# Nanobody recognition of a loop surface on glutathione peroxidase

The surface of glutathione peroxidase covered by the nanobody was built from loops, which mixed exposed aromatic and aliphatic side chains with glycines and lysines. All structures and binding effects described here were computed and would need to be confirmed by experiment.

Target sequence: MGRAGVGSPRRRRQRCQSRGRRRPRAPRRRKAPACRRRRARRRRKEPCPRSLGPEIHECPESQDPCASRDDWRCARSMHEFSAKDIDGHMVNLDKYRGFVCIVTNVASQGKTEVNYTQLVDLHARYAECGLRILAFPCNQFGKQEPGSNEEIKEFAAGYNVKFDMFSKICVNGDDAHPLWKWMKIQPKGKGILGNAIKWNFTKFLIDKNGCVVKRYGPMEEPLVIEKDLPHYF

Starting nanobody: QVKLEESGGGLVQAGGSLRLSCAASGSLSSFDDIGWFRQAPGKEREFVADIYIIDDTPYYADSVKGRFTIYRDNYKNTVYLQMNSLKPEDTAVYYCNAINFPEMELYWGQGTQVTVSS

In silico complex, binder last:
């Protein structure tokens, strides 16, 4: 019996897409130099890894029963979902077919420097290989993402983010975005401390067919993902 | 040095109630997340419920939603699990768990037995 996510509603009328209190621009401390270990990895110009062979795979079945065709539980891949980008435009995620994706919930406070810096670095080095990063702001953990989508976009621009930013959402509870509900019940999307998202910067690795192939907890820095990427390109 | 002590377990008839307590030796405010897991004989440990300390937001496993309630008492430095409408399937050792994400620290209690008879 898997955990299909936390179903309890929020008593605080906390809307995951609500505009929290506007935050001032990131603290000055957050403007620390960005170029630690700058191109130390001389392998930037190496040919992109080739996949180990063409595999046409349906994603492994979830253990949760599918109630109806419109139920998020019935989805077979990430590509069946849609989400609003940070500018409010609906994006059909089938555009990511054939790309390896990192899907992560983000915040503007907390351990932002390590996570944003490393995600930007991975994207810069592997986008040509087919890596895409989908970042979903979420205010459910420590209230560390209180800003509006516009404020969050500005914060991300301070890190020179070139990957895909989405509109703020919930990732746990009845109001969680269907993609996040779906990822958490996938065989490879389950967490070792329960399936609910436990903190900011949880990451899911999604293969070219839209299947969840690994989950990384908030204690795992983005660069940990790098060693797994060649397997899925 | 942080210790989590569970109490409140025991034997109860099906349909009955129990309240588990998890007392922390330090301040609860030093944690981000405190919760409960359970392990029945021969089964893997499974998530039951947790609560985030910053705003008291609770989460529940589907199998207990509507029957169990997690809450804390800041005055007593204790997290409670109120278990109502207990079923034999709820029989397990219940473990308290606390997490501090900034320090990457994870703590477990020793467990308390809950037995629900038919």
């Amino acid at each position: 019996m898997g955990r299909a996510g936390v179903g309890s509603p929020r008593r605080r009328r906390q809307r995951c897409q609500s505009r929290g209190r506007r935050r001032p621009r990131a603290p000055r401390r957050r403007k620390a130099p960005a170029c630690r270990r700058r191109r130390a990895r001389r392998r930037r110009k190496e040919p992109c890894p080739r996949s180990l062979g063409p595999e046409i795979h349906e994603c492994p079945e979830s253990q949760d029963p599918c109630a109806s065709r419109d139920d998020w539980r019935c989805a077979r891949s990430m590509h069946e979902f849609s989400a609003k980008d940070i500018d409010g435009h609906m994006v059909n995620l089938d555009k990511y077919r054939g790309f390896v994706c990192i899907v992560t919930n983000v915040a503007s406070q907390g351990k932002t420097e390590v996570n944003y810096t490393q995600l930007v670095d991975l994207h810069a080095r592997y986008a040509e290989c087919g890596l895409r990063i989908l970042a979903f702001p979420c205010n459910q953990f420590g209230k560390q993402e209180p800003g509006s989508n516009e404020e969050i976009k500005e914060f991300a621009a301070g890190y020179n983010v070139k990957f895909d930013m989405f509109s703020k959402i919930c990732v746990n509870g009845d109001d969680a975005h269907p993609l996040w509900k779906w990822m958490k019940i996938q065989p490879k999307g389950k967490g070792i401390l329960g399936n609910a998202i436990k903190w900011n910067f949880t990451k899911f690795l999604i293969d070219k067919n839209g299947c969840v192939v690994k989950r990384y907890g908030p204690m795992e820095e983005p660069l940990v993902i790098e060693k797994d990427l060649p397997h899925y390109f | 040095q942080v210790k989590l002590e569970e109490s409140g377990g025991g034997l109860v008839q099906a349909g009955g109630s129990l309240r588990l307590s998890c007392a922390a030796s330090g301040s609860l405010s030093s944690f981000d997340d405190i919760g409960w897991f359970r392990q029945a004989p021969g089964k893997e440990r499974e998530f039951v419920a947790d609560i985030y300390i910053i705003d008291d937001t609770p989460y529940y496993a589907d199998s207990v939603k509507g029957r169990f309630t997690i809450y804390r008492d800041n005055y007593k430095n204790t997290v409670y699990l109120q278990m109502n409408s207990l079923k034999p399937e709820d029989t397990a050792v219940y473990y308290c768990n606390a997490i501090n994400f900034p320090e990457m620290e994870l703590y477990w209690g020793q467990g308390t037995q809950v037995t629900v008879s038919s």

Residues were numbered sequentially along each chain, without an antibody numbering scheme. At the start, the binder's three variable loops (CDR1 to CDR3) converged on target Lys198 and Trp199, while its framework covered target Leu193 and Gly194. Each design was made from, and compared with, the best one so far, termed the reference.

## The loops around target Trp199

The first replacement, P102D, altered a CDR3 proline whose backbone hydrogen-bonded to target Lys111. In the model it rendered the binder stickier toward the target, and this design became the reference. Asp102 kept the backbone bond and, in a shifted pose, added hydrogen bonds to target Gln144 and Trp199. Its carboxylate probably satisfied donors that a proline ring could not.

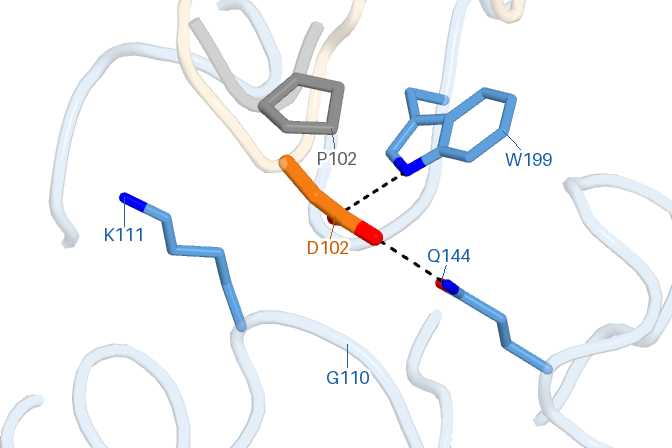
P102D beside target Lys111, Gln144 and Trp199, with the old side chain gray, the new one orange and target residues blue. In every panel, a dashed line is a polar contact in that particular model; the text follows the consensus of the predictions, so the two can differ.

Y52F removed the hydroxyl from a CDR2 tyrosine that lay against target Phe141, Lys198 and Trp199 and hydrogen-bonded to the backbone of Ile197 and Lys198. It seemed to leave predicted affinity lower, and Tyr52 was retained. The binder shifted, leaving Phe52 touching only target Phe141 and Asp102 without its bond to target Gln144. The penalty may have reflected this rearrangement more than the missing hydroxyl itself.

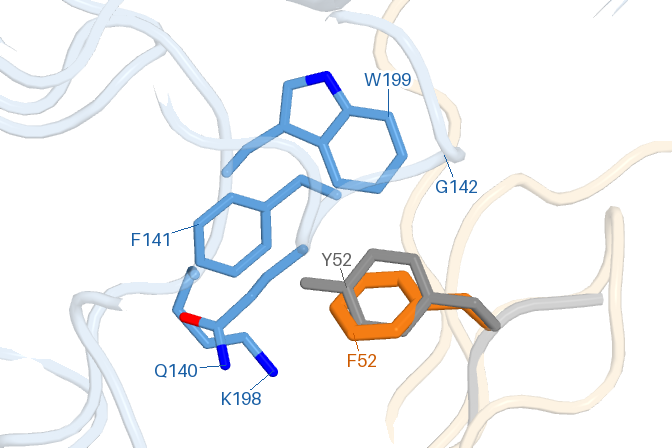
Y52F near target Phe141, Lys198 and Trp199, with the old binder superimposed on the new pose.

D32N/L106E changed Asp32 in CDR1, which rested on target Trp199, and Leu106 in CDR3, which had no steady contact in the reference. The computed verdict was detrimental, and the pair was set aside. Asn32 still met Trp199, and Glu106 reached target Gly2 and the backbone of Arg3. The accompanying shift cost binder Phe47 and Tyr52 some of their contacts, which possibly outweighed that gain.

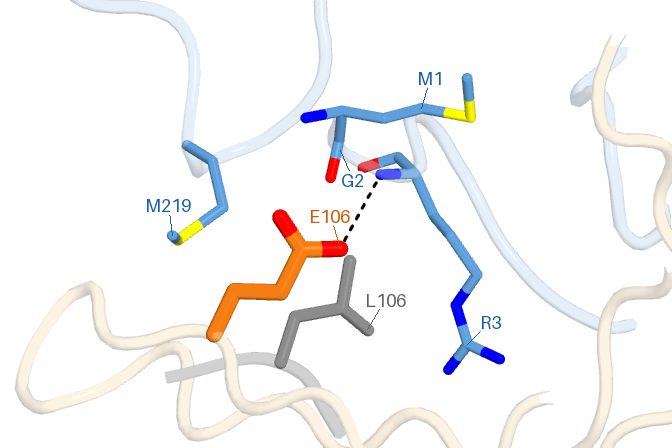
L106E with target Met1, Gly2, Arg3 and Met219.

D32N/I34V/D102P combined the same replacement beside target Trp199 with a shortening of CDR1 Ile34, which lacked steady contacts, and a reversal at Asp102, the partner of target Lys111, Gln144 and Trp199. The combination was predicted to be strongly destabilizing for binding and was discarded. The binder could not be placed reliably. Losing Asp102 plausibly contributed, although the three effects were not separated.

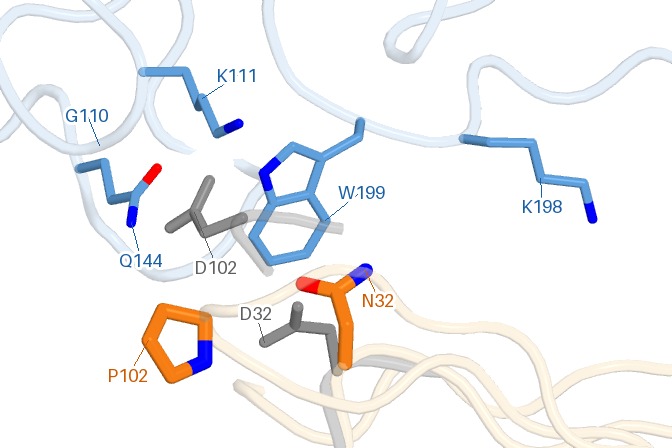
D102P and D32N near target Lys111, Gln144 and Trp199, with the variant superimposed on the earlier pose.

D32N/I54D/L106E joined the earlier pair to a replacement of CDR2 Ile54, which lay against target Gly142 and Lys143. These rendered the modelled binder stickier, and all three entered the reference. In the adjusted pose, Asp54 hydrogen-bonded to the backbone of target Gly142, Asn32 stayed on target Trp199, and Glu106 grazed target Met219. Since D32N/L106E alone had been unfavorable, the gain pointed to I54D, perhaps because a carboxylate suited exposed backbone next to a lysine.

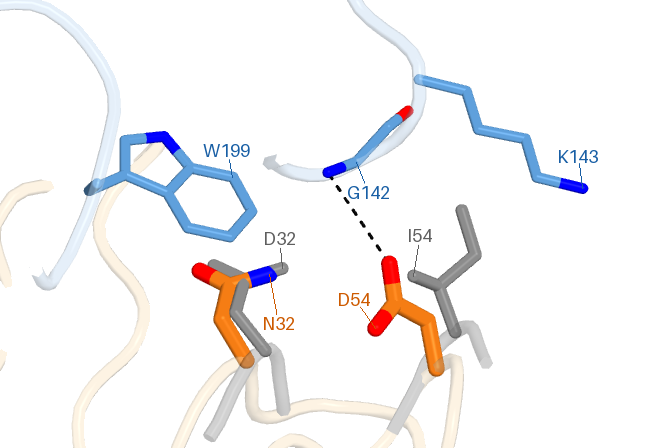
I54D and D32N with target Gly142, Lys143 and Trp199.

## The CDR2 flank and the CDR3 tip

Y59F/D102E altered Tyr59 in CDR2, which hydrogen-bonded to target Asn172 and touched Ala196, and Asp102, then bonded to target Gln144. Predicted affinity appeared lower, so the reference stood. Phe59 moved onto target Leu193, Gly194 and Lys198, while Glu102 leaned on target Trp199. Both hydrogen bonds were gone, and a salt bridge gained between binder Asp33 and target Lys198 apparently did not compensate.

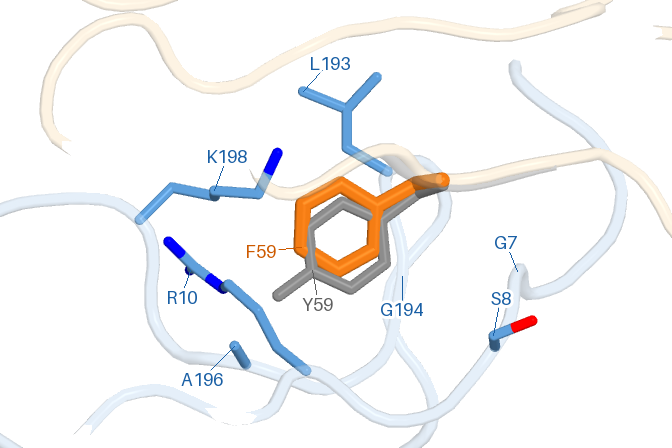
Y59F near target Leu193, Gly194, Ala196 and Lys198, with the old binder superimposed on the new pose.

D54P/Y59R replaced the CDR2 residues that hydrogen-bonded to target Gly142 and Asn172. It was judged severely detrimental to modelled binding and was dropped. The binder adopted a different pose, with Pro54 only brushing target Trp199. Arg59 touched target Leu193 and bonded to its backbone, but lay close to target Lys198. Charge repulsion and the loss of the Asp54 bond may both have contributed.

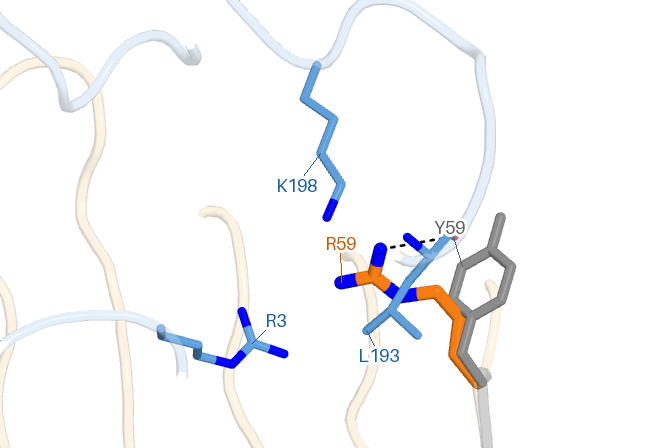
Y59R near target Arg3, Leu193 and Lys198, with the old binder superimposed on the new pose.

F101M/D102N changed CDR3 Phe101, nestled among target Lys198, Trp199, Pro218 and Met219, and neutralized the aspartate bonded to target Gln144. The prediction was a large destabilization of binding, and neither replacement was kept. No dependable pose emerged to explain it, although a flexible methionine might have filled the site less well than a flat ring, and an amide generally accepts hydrogen bonds more weakly than a carboxylate.

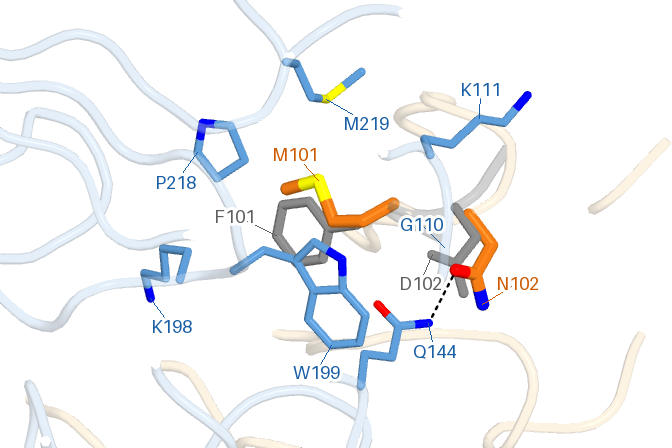
F101M/D102N with target Gln144, Lys198, Trp199, Pro218 and Met219.

D102G/E105I removed the side chain bonded to target Gln144 and replaced CDR3 Glu105, which skimmed target Met219. The pair rendered the binder less sticky in the prediction and was rejected. Gly102 made only faint contact with target Lys111 and Trp199, and Ile105 remained marginal at Met219. The shifted pose gained some contacts elsewhere, but these probably failed to offset the lost hydrogen bond and a more flexible loop.

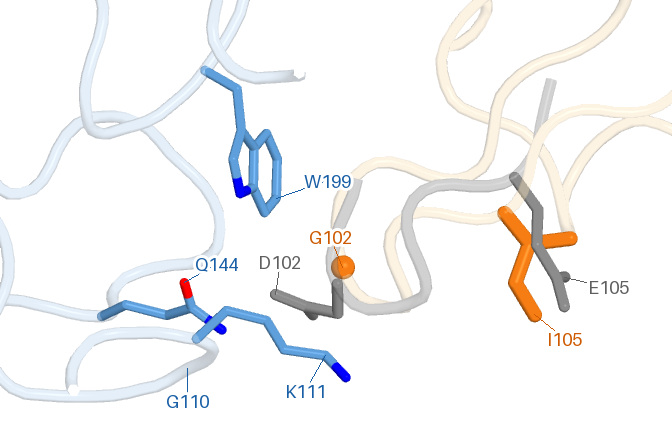
D102G/E105I with target Gly110, Lys111, Gln144 and Trp199.

## The margins of the interface

D33I/M104G altered CDR1 Asp33, which had no steady partner in the reference, and CDR3 Met104, which lay against target Lys111 and Met219. It seemed to leave computed affinity higher, and the design became the reference. Ile33 made no lasting contact, and Gly104 scarcely reached the methionine's former partners. The contacts therefore did not explain the gain, and neither replacement could be credited alone.

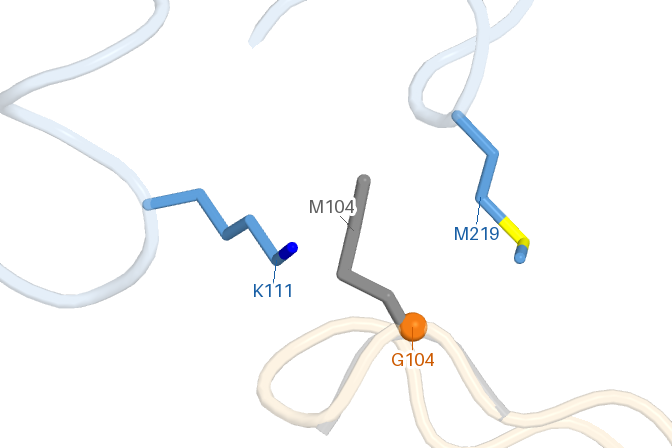
M104G near target Lys111 and Met219, with the old binder superimposed on the new pose.

N32L/P58V/I99V changed one residue in each CDR: Asn32 on target Trp199, Pro58 without steady contact, and Ile99 on target Met219. The computed verdict was strongly detrimental, and the reference was unchanged. With no trustworthy pose, the cause remained uncertain, though altered loop shapes were one possibility.

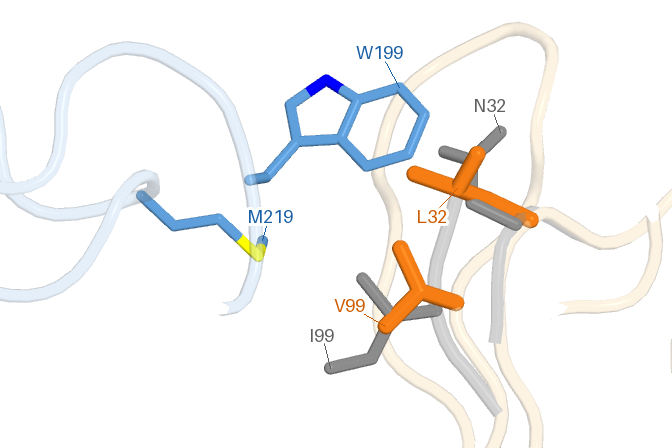
N32L and I99V near target Trp199 and Met219, with the variant superimposed on the earlier pose.

T57A trimmed a CDR2 threonine that only grazed target Gln14. It was predicted to be neutral for binding and was not carried forward. Ala57 had no persistent partner, suggesting that the glancing contact had contributed little.

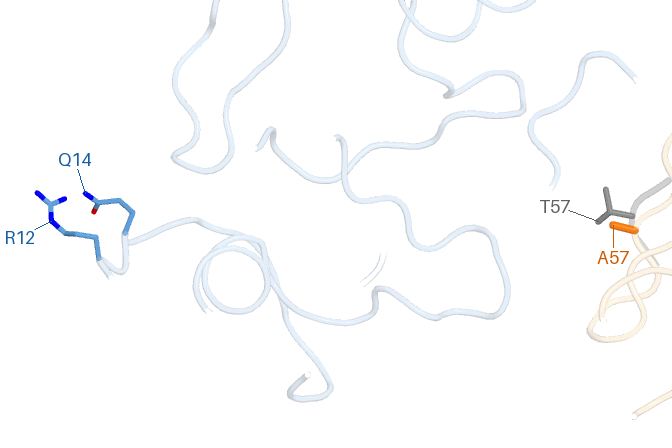
T57A with target Arg12 and Gln14.

## The residues facing target Lys198

D50W replaced the CDR2 aspartate that formed a salt bridge with target Lys198. It rendered the modelled binder far less sticky, and Asp50 was retained. Trp50 lay against target Leu193 and Lys198, while binder Phe47 lost contact with target Gly194. A bulky, neutral ring was apparently a poor substitute for a charge complementary to the lysine.

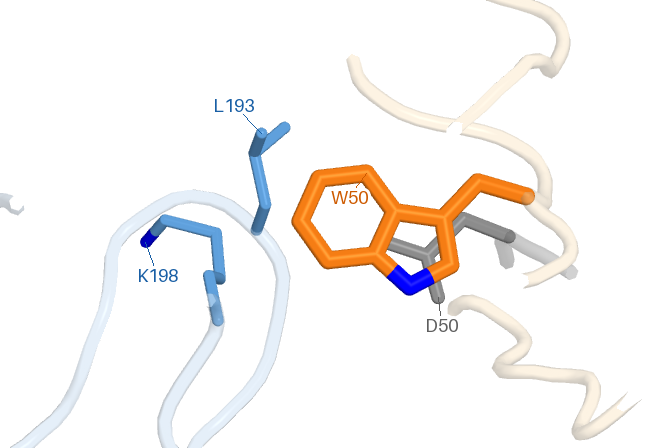
D50W with target Leu193 and Lys198.

Y52F was then made in the current reference, where Tyr52 touched target Lys198 and Trp199 and hydrogen-bonded to the Lys198 backbone. This time it appeared to leave predicted affinity higher, and it was adopted. Phe52 kept both neighbors and added target Phe141 without a shift in pose. The intervening replacements may have allowed the ring to stay seated without its hydroxyl, so that the same change had opposite effects in two backgrounds.

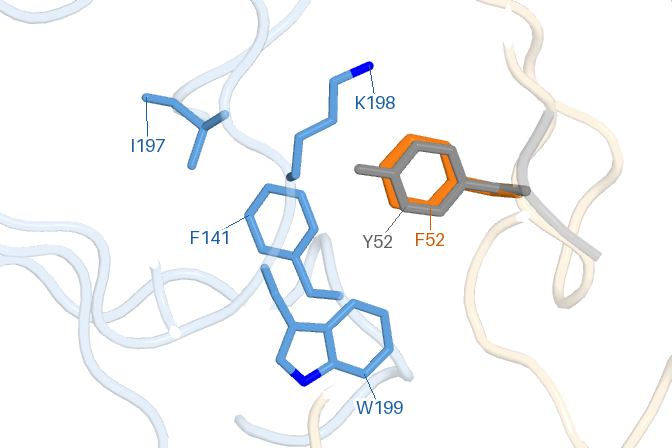
Y52F with target Phe141, Ile197, Lys198 and Trp199.

F52Q/F101Y altered two rings that shared target Lys198 and Trp199, with Phe52 also meeting target Phe141 and Phe101 reaching target Pro218 and Met219. The pair was judged inconsequential for predicted binding and was not kept. Tyr101 preserved the phenylalanine's contacts, while Gln52 touched Trp199 and bonded to the backbone of target Gln140. As the pose shifted, binder Asp54 and Tyr59 regained hydrogen bonds to target Gly142 and Asn172, so polar contacts may have balanced the lost aromatic packing.

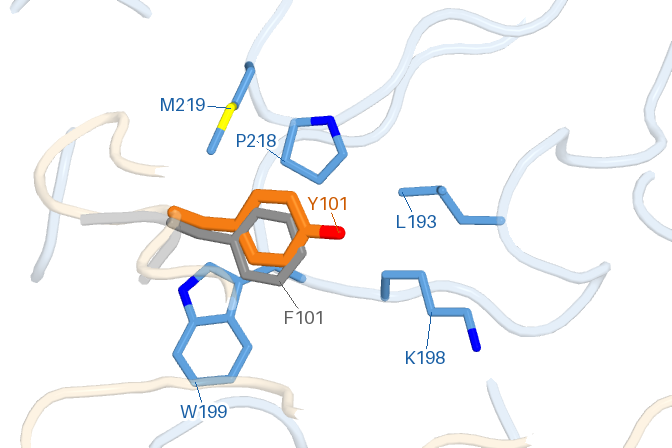
F101Y with target Lys198, Trp199, Pro218 and Met219.

## The interface as a whole

The best design carried D32N/D33I/Y52F/I54D/P102D/M104G/L106E. It was predicted to bind far better than the starting nanobody, and its interface was modelled with confidence.

Final sequence: QVKLEESGGGLVQAGGSLRLSCAASGSLSSFNIIGWFRQAPGKEREFVADIFIDDDTPYYADSVKGRFTIYRDNYKNTVYLQMNSLKPEDTAVYYCNAINFDEGEEYWGQGTQVTVSS

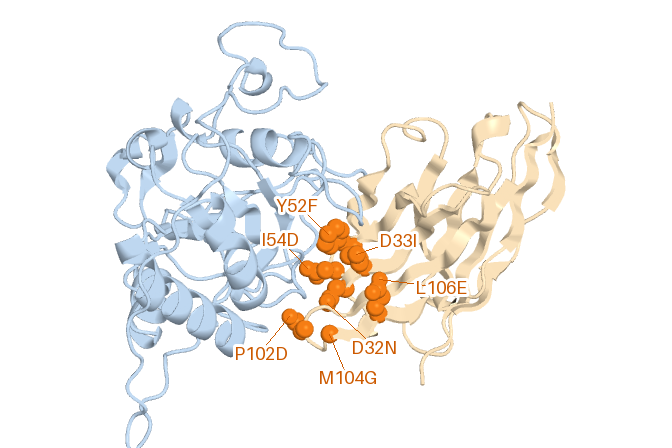
The final complex, with the target pale blue, the binder pale orange and side chains that differ from the start shown as orange spheres.

The predictions favored a binder that surrounded target Lys198 and Trp199 with short acids and aromatic rings. Asp50 paired with the lysine, Asp102 hydrogen-bonded to target Gln144 and Trp199, and a ring at binder position 101 extended to target Pro218 and Met219. Position 52 fared best when it stayed against Trp199, with the preferred side chain depending on the background. Around this center, binder Asn32 touched target Trp199, framework Phe37 and Phe47 covered target Leu193, and Tyr59 met target Asn172 and Ala196. Aspartate was also favored at binder position 54, although its bond to target Gly142 did not persist in the final model.

The predictions most clearly disfavored exchanging the charge at binder position 50 for bulk. Designs that replaced Asp102 or Tyr59, or placed methionine at 101 or leucine at 32, also fared worse, although each carried other replacements that may have shared the responsibility.